# Fitting a minibinder around a phenylalanine

A phenylalanine on one of the target's strands stood out at this site, with side chains from three binder helices gathered around its ring. The target was a glyoxalase/fosfomycin resistance/dioxygenase domain-containing protein from Gammaproteobacteria, and its partner was an 89-residue minibinder. All structures and binding changes here were computed, not measured.

Target sequence: MENLNTVEIKSFVPAKDFELSKRFYQTMGFEMSSEFDGIAYFKSGFCSFLLQDFYEPDHSNNFMMHLLVEDAQSWYTHVLKLNLDTEFGIKITELIEQPWGMLEFCLTDPSGVLWRIGENQ

Starting binder: GRPKSAAEKLVEKEQKKVPPEDGLTEEDLQRLVALLERLALDDDADKKEIAKEIRAIAAKYPEKWKREILKLLDFFQAVAMARQYRKNQ

Structure prediction before any mutation:
Amino acid sequence: MENLNTVEIKSFVPAKDFELSKRFYQTMGFEMSSEFDGIAYFKSGFCSFLLQDFYEPDHSNNFMMHLLVEDAQSWYTHVLKLNLDTEFGIKITELIEQPWGMLEFCLTDPSGVLWRIGENQ
Amino acid sequence: GRPKSAAEKLVEKEQKKVPPEDGLTEEDLQRLVALLERLALDDDADKKEIAKEIRAIAAKYPEKWKREILKLLDFFQAVAMARQYRKNQ
Repeated sequence: MENLNTVEIKSFVPAKDFELSKRFYQTMGFEMSSEFDGIAYFKSGFCSFLLQDFYEPDHSNNFMMHLLVEDAQSWYTHVLKLNLDTEFGIKITELIEQPWGMLEFCLTDPSGVLWRIGENQ
Repeated sequence: GRPKSAAEKLVEKEQKKVPPEDGLTEEDLQRLVALLERLALDDDADKKEIAKEIRAIAAKYPEKWKREILKLLDFFQAVAMARQYRKNQ
């Protein structure tokens, strides 16, 4: 008899500069609900991730997060108001409807983590 | 009084999410804080037994507070795992 039920998947988002990354995600609007010993728990509604004060190139190269949202235009407008490029030196792409039907934009966090933020059309 | 530890501050933050009459007793608060700190930071501790003790504390409280204590347990277990992984690198 085998039990393959799961409980939760956790992501450990790397940080080159943990304090800078914490400010970035809080500025974005995520709630930092807990922090201890170089781990910070971030959430927005039912979505969550862990931020870790640990950056290993072999684990962090090509790291991607996908955030599915109810309204991509609202998120895009919100993010542009934050002046993240000025404060954190990151890139934000244009909001585009992709060939697969997702309206999305992308940004990088201060450690090079790619976030795709999108809405199914 | 004495300076509050980071773990004590986290427990107090979670206690604010429930009505004051349902909050942790001082004894349970101090015990929970000590258990969480040992779970995260003491590499030689019996982490299974510590988790069992934390769940026993949680079981004494109403569902909303029980849920918050169990979230703290989960978070500190993730801290312990990350700490061990960093040490192995």

That ring, target F36, lay among binder A6 and A7 (helix 1), A40 and L41 (helix 2), and F75, F76 and V79 (helix 4). Each round made substitutions in the best binder so far, called the parent sequence.

## Round 1: L10V and V79R

The model predicted greatly impaired binding for L10V with V79R. Binder L10 in helix 1 had rested on target S34, and V79 against target F36, D37 and I39. The variant had no reliable pose, perhaps because a long, charged arginine fitted poorly in valine's largely nonpolar niche. The parent sequence stayed.

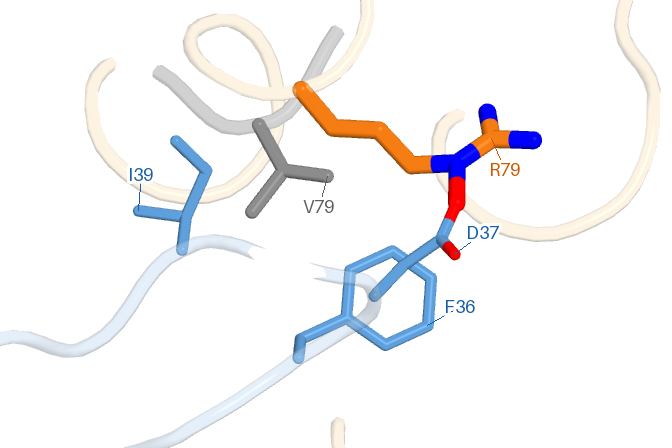
Binder V79R is shown near target F36, D37 and I39, with the old side chain gray, the new one orange and target residues blue. Dashes in these pictures mark polar contacts in a single prediction; the discussion ignores those that don't recur across predictions.

## Round 2: A6V, L10Y and E14Y

A6V, L10Y and E14Y made predicted binding far worse and were discarded. In helix 1, A6 had met target F36, L10 had met target S34, and E14 had grazed target S33. Three larger side chains may have crowded this face, though no dependable pose emerged to show it.

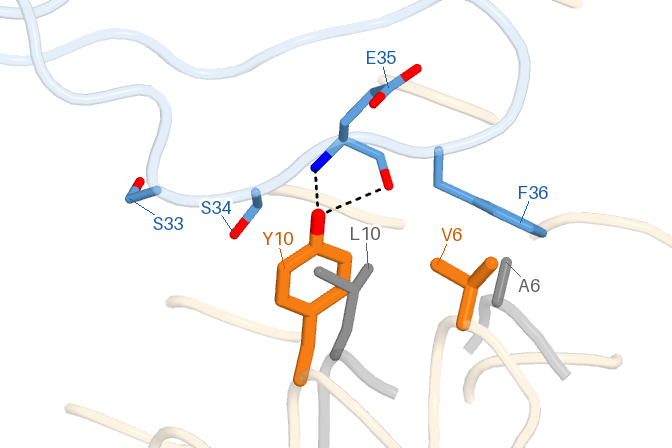
Binder L10Y and A6V are shown beside target S33 through F36.

## Round 3: K13E and R86M

The K13E, R86M variant was predicted to engage the target less strongly than the parent sequence, which stayed. Glutamate could not donate the hydrogen bonds that K13, in helix 1, had made to the target backbone at M32 and S33. In helix 4, M86 still touched target F54 but lost arginine's salt bridge to target D37. Either loss could have mattered.

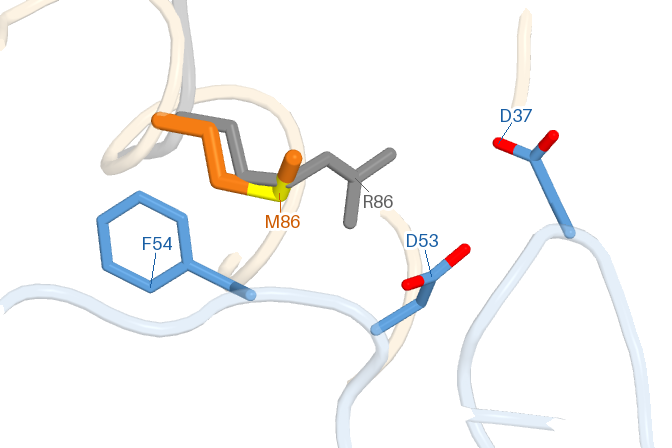
Binder R86M is shown with target D37, D53 and F54.

## Round 4: A6L and V79K

When A6L and V79K were modeled, the complex was greatly destabilized, and both were dropped. Both original residues had touched target F36, and the variant could not be placed reliably. As in round 1, a positive charge at binder position 79 seemed unwelcome despite the nearby target D37.

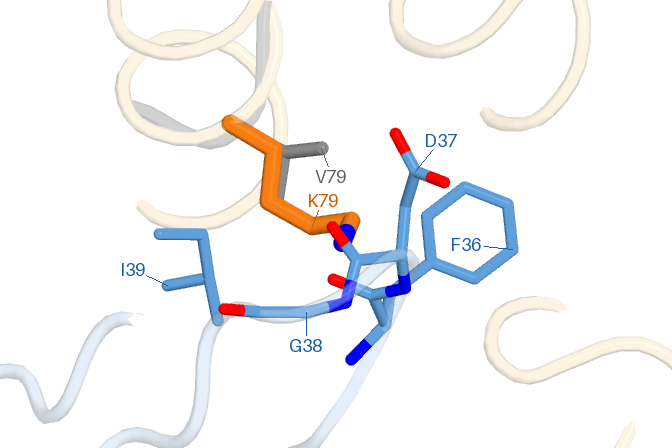
Binder V79K is laid onto the earlier pose near target F36, D37 and I39.

## Round 5: L10Y and L41H

Modeling L10Y with L41H indicated severely impaired binding, so neither was kept. Binder L10 had contacted target S34, and L41 had covered target F36 and D37. No trustworthy pose remained; rigid, more polar rings may have been poor replacements for these leucines.

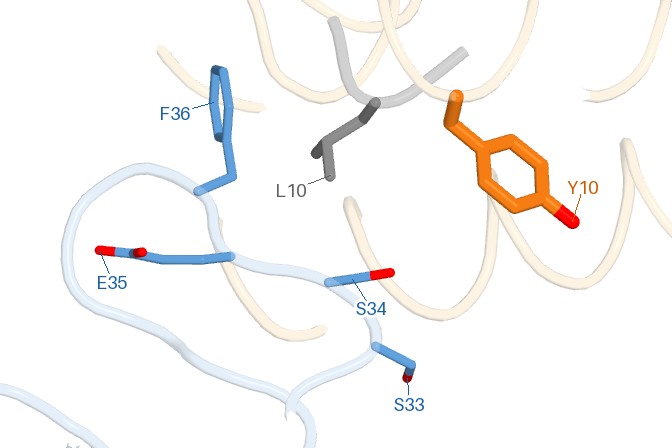
Binder L10Y is shown beside target S33 through F36.

## Round 6: A78S and R86Q

A78S and R86Q made predicted binding better and entered the parent sequence. Binder Q86 traded the salt bridge with target D37 for a hydrogen bond to target Q52, staying against F54. Also in helix 4, S78 brushed target F12 and L50, as alanine had, and now K10. Binder A82 gained contact with target F12, while K13 lost its bond to target M32 and V79 its contact with target D37. Glutamine's amide may have supplied what methionine lacked in round 3, but its effect was not isolated.

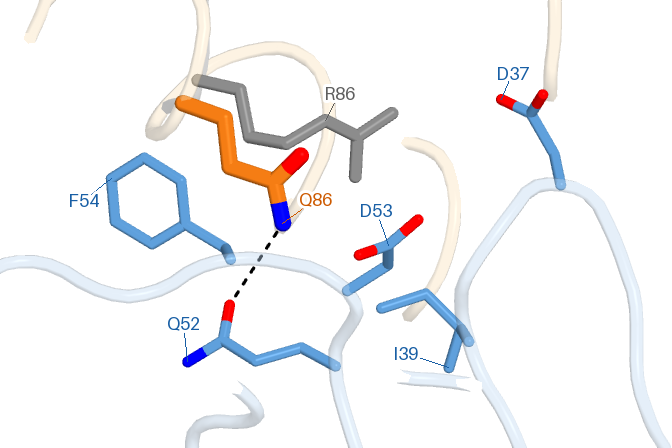
Binder R86Q is shown with target D37, Q52 and F54.

## Round 7: M81I and Q89V

The M81I, Q89V variant was predicted to bind more strongly than the parent sequence and replaced it. In helix 4, I81 gave up methionine's contact with target F12. The terminal V89 lay against target F54, E56 and H59, where glutamine had reached only F54. Binder S78 now hydrogen-bonded to target K10 and settled against F12, so some benefit may have been indirect.

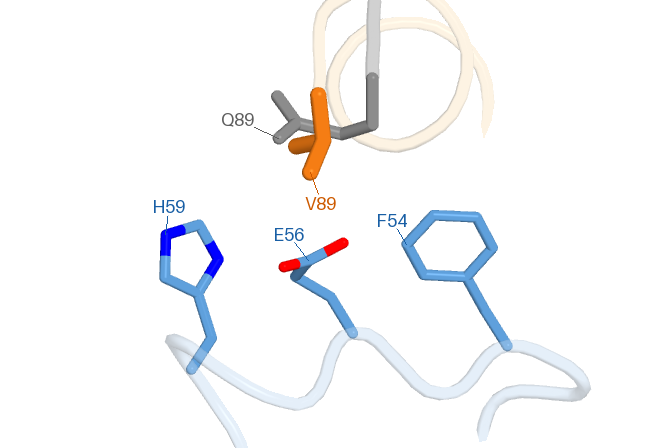
Binder Q89V is shown with target F54, E56 and H59.

## Round 8: L41N and S78A

L41N with S78A destabilized the modeled complex, and the parent sequence stayed. Polar N41 only skimmed target F36 and D37, which leucine had covered. Binder A78 touched target K10 and F12 but had no hydroxyl to bond with the lysine. Binder K13 also lost its bond to target S33, leaving several possible causes.

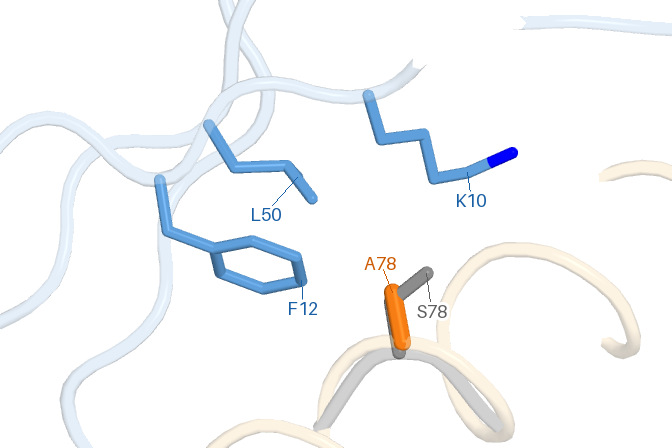
Binder S78A is shown with target K10, F12 and L50.

## Round 9: S78E, V79L and Q86R

The prediction for S78E, V79L and Q86R was greatly impaired binding, and all were rejected. Binder S78 and Q86 had hydrogen-bonded to target K10 and Q52, while V79 had fitted against target F36 and I39. No credible pose emerged, possibly because three longer side chains kept helix 4 from seating.

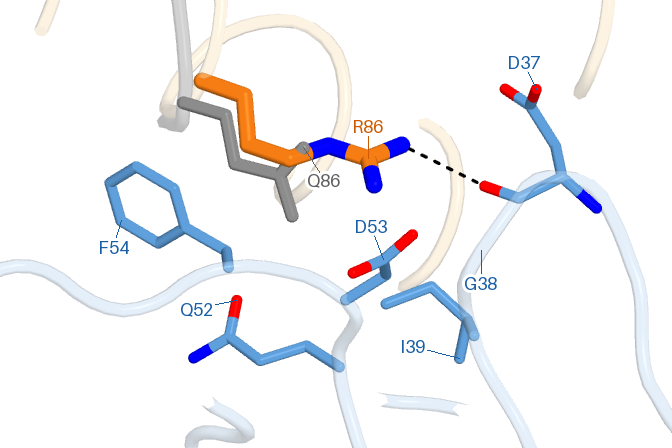
Binder Q86R is shown with target D37, Q52 and F54.

## Round 10: F76W, V79K and Y85R

F76W, V79K and Y85R made computed binding far worse and were dropped. Binder F76 and V79 had flanked target F36, while Y85 had leaned on target F54 and H59 and hydrogen-bonded to the histidine. The new pose was uncertain, but two added charges and a larger ring plausibly disrupted this packing.

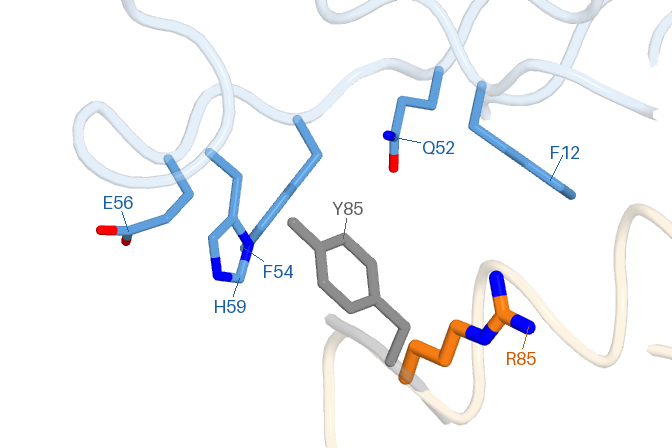
Binder Y85R is laid onto the earlier pose near target F54, E56 and H59.

## Round 11: L41I and V79F

The L41I, V79F variant was predicted to engage far less strongly than the parent sequence and was discarded. Both original residues had bordered target F36, and the variant found no convincing placement. Since both replacements were nonpolar, shape was the likelier problem: isoleucine branches closer to the backbone, and phenylalanine needs much more room than valine.

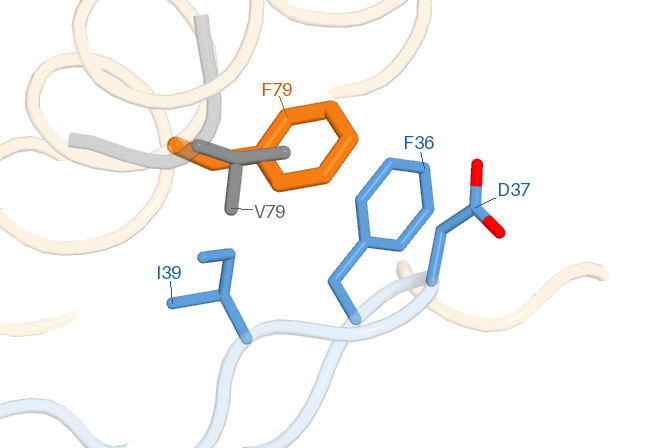
Binder V79F is shown with target F36, D37 and I39.

## Round 12: A7H, L10F and D74G

When A7H, L10F and D74G were modeled, the complex was strongly destabilized, so none was kept. Binder position 7 shifted from target F36 to S34, and F10 made no lasting contact. In helix 4, glycine removed D74's salt bridge to target K10, along with its proximity to the like-charged target E8. Binder A6, K13 and S78 also lost interactions, suggesting a wider disturbance.

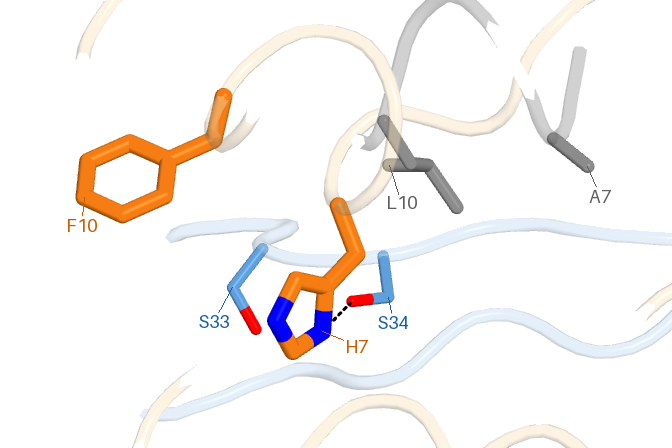
Binder A7H and L10F are shown near target S33 and S34, with the old binder laid onto the new pose.

## Round 13: E14F, G23S and V33A

The model reported improved binding for E14F, G23S and V33A, and all joined the parent sequence. Binder F14 lightly brushed target S33 and S34, where glutamate had made no steady contact. Binder positions 23, in a loop, and 33, in helix 2, stayed off the interface, and A7 lost its packing against target F36. These contacts did not explain the gain.

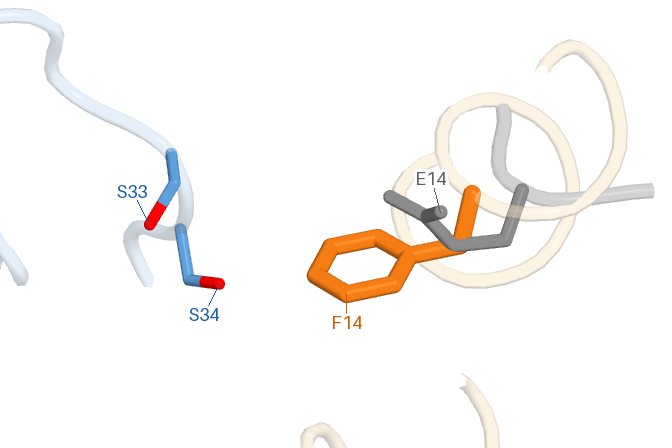
Binder E14F is shown with target S33 and S34.

## Round 14: D74E and F76Y

D74E and F76Y made predicted binding much worse and were rejected. Binder E74 lost the salt bridge to target K10 yet remained near target E8, presumably keeping the repulsion without the attraction. Binder Y76 still touched target F36, though its added hydroxyl may have been costly to bury. Chemically conservative substitutions were no guarantee of a small effect.

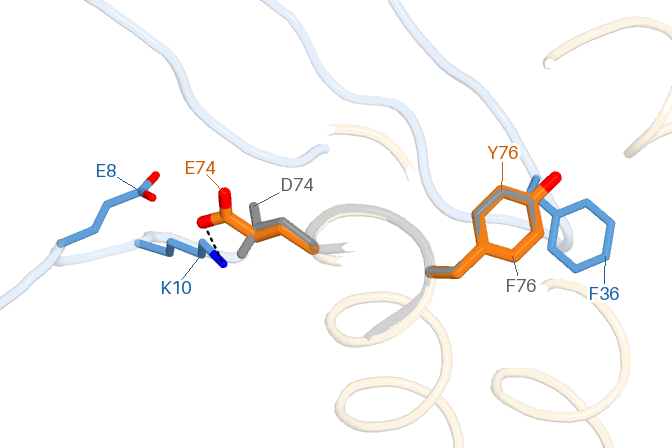
Binder D74E and F76Y are shown with target E8, K10 and F36.

## Round 15: F75E, S78Y and Q86R

The F75E, S78Y, Q86R variant was expected to bind far more weakly than the parent sequence, which stayed. Binder F75 had nestled among target S34, E35, F36, I39, Y41 and L50, probably a poor place for a carboxylate. The other substitutions replaced the hydrogen-bonding partners of target K10 and Q52. No reliable pose was found.

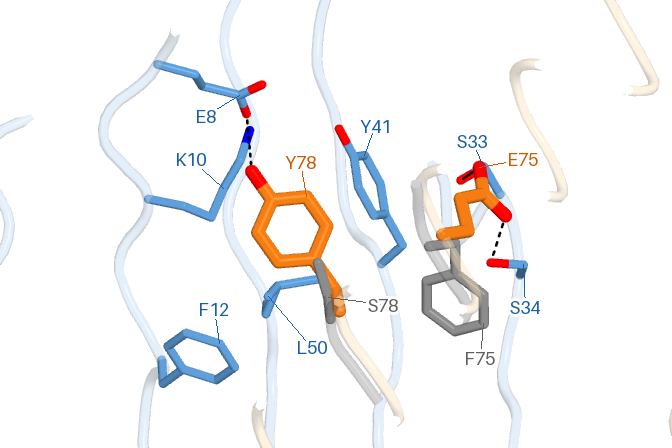
Binder F75E and S78Y are shown with target K10, F12, S34, Y41 and L50.

## Round 16: L10N and S78T

L10N with S78T greatly destabilized the modeled complex, and neither was retained. Binder N10 exchanged leucine's packing against target S34 for a hydrogen bond to the backbone of target E35. Binder T78 touched target F12 and L50 but lost the bond to K10. Farther along, binder Y85 lost its hold on target F54 and H59, hinting that helix 4 had shifted.

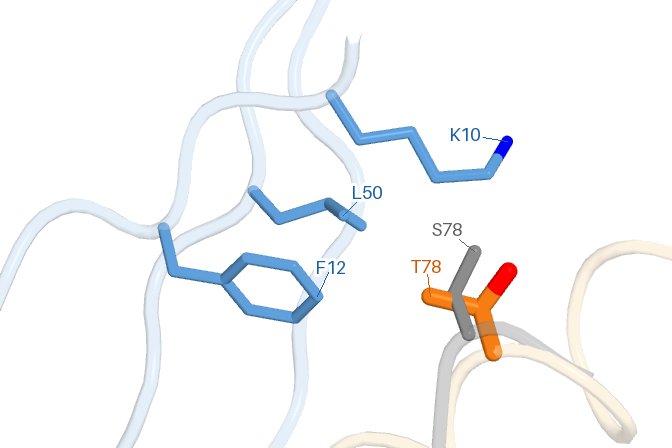
Binder S78T is shown with target K10, F12 and L50.

## Round 17: A7E, L10S and E37P

Modeling A7E, L10S and E37P indicated impaired binding, so the parent sequence stayed. Binder E7 lost alanine's faint contact with target F36, S10 merely grazed target E35, and K13 lost its bond to target S33. Helix 1 may have loosened. Binder P37 touched target F36 as glutamate had, although proline could have strained helix 2.

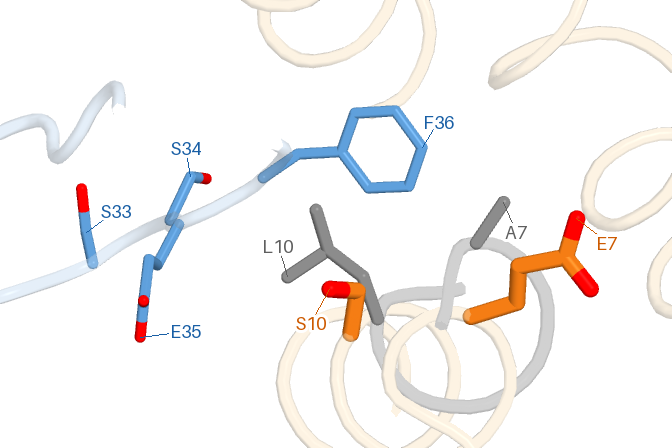
Binder L10S and A7E are shown beside target S33 through F36.

## Round 18: K13E and A40E

K13E and A40E made predicted binding far worse and were discarded. Binder K13 had by now regained its bond to target M32 alongside S33, and glutamate lost both. Binder E40 still touched target F36, but its neighbor L41 came away from target F36 and D37. A larger, charged residue in alanine's place may have displaced helix 2.

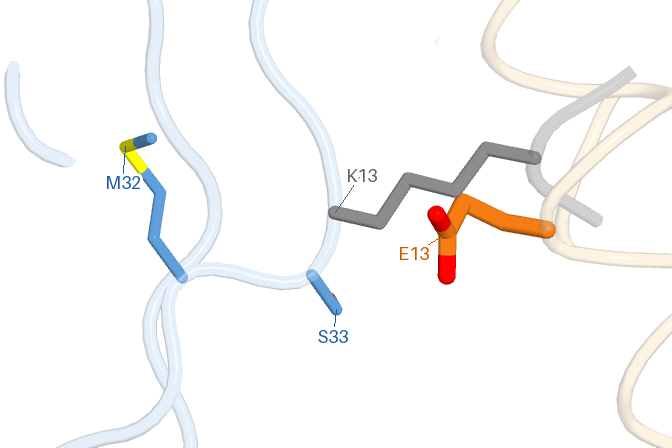
Binder K13E is shown with target M32 and S33.

## The final design: E14F, G23S, V33A, A78S, M81I, R86Q and Q89V

The best design combined the substitutions of rounds 6, 7 and 13 and was predicted to bind far better than the starting binder, with a confidently modeled interface.

Final binder: GRPKSAAEKLVEKFQKKVPPEDSLTEEDLQRLAALLERLALDDDADKKEIAKEIRAIAAKYPEKWKREILKLLDFFQSVAIARQYQKNV

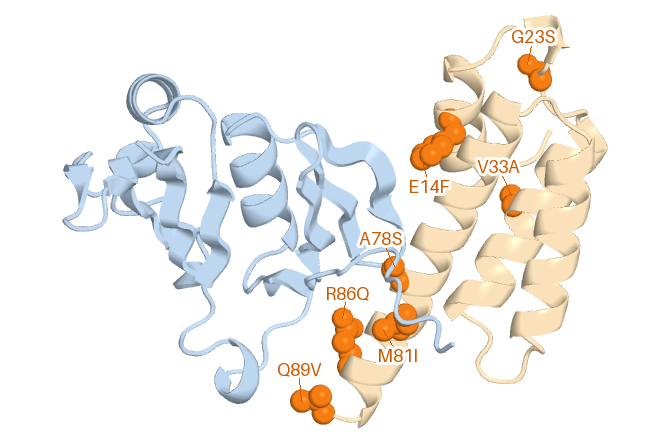
The final complex is shown with the target pale blue, the binder pale orange and side chains that differ from the start as orange spheres.

## What this target wanted from a binder

Because substitutions always came in groups, preferences at single positions remained inferences. The predictions favored a close, mostly nonpolar enclosure for target F36: small binder residues at 6 and 40, leucine at 41, phenylalanines at 75 and 76, and valine at 79. Binder F75 reached most broadly across the target's strands.

Around that center, the predictions favored polar side chains of suitable length. Binder K13 bonded to the target backbone, D74 and S78 to target K10, and Q86 to target Q52. Binder L10 rested on target S34, and small A82 met target F12 and I39, while aromatic Y85 and compact V89 covered target F54 and H59.

The predictions disfavored every variant that enlarged binder V79 or replaced binder L10. They also argued against acidic residues at binder positions 13, 40 and 75, against polar or differently branched residues at 41, and against even modest changes to the partners of target K10.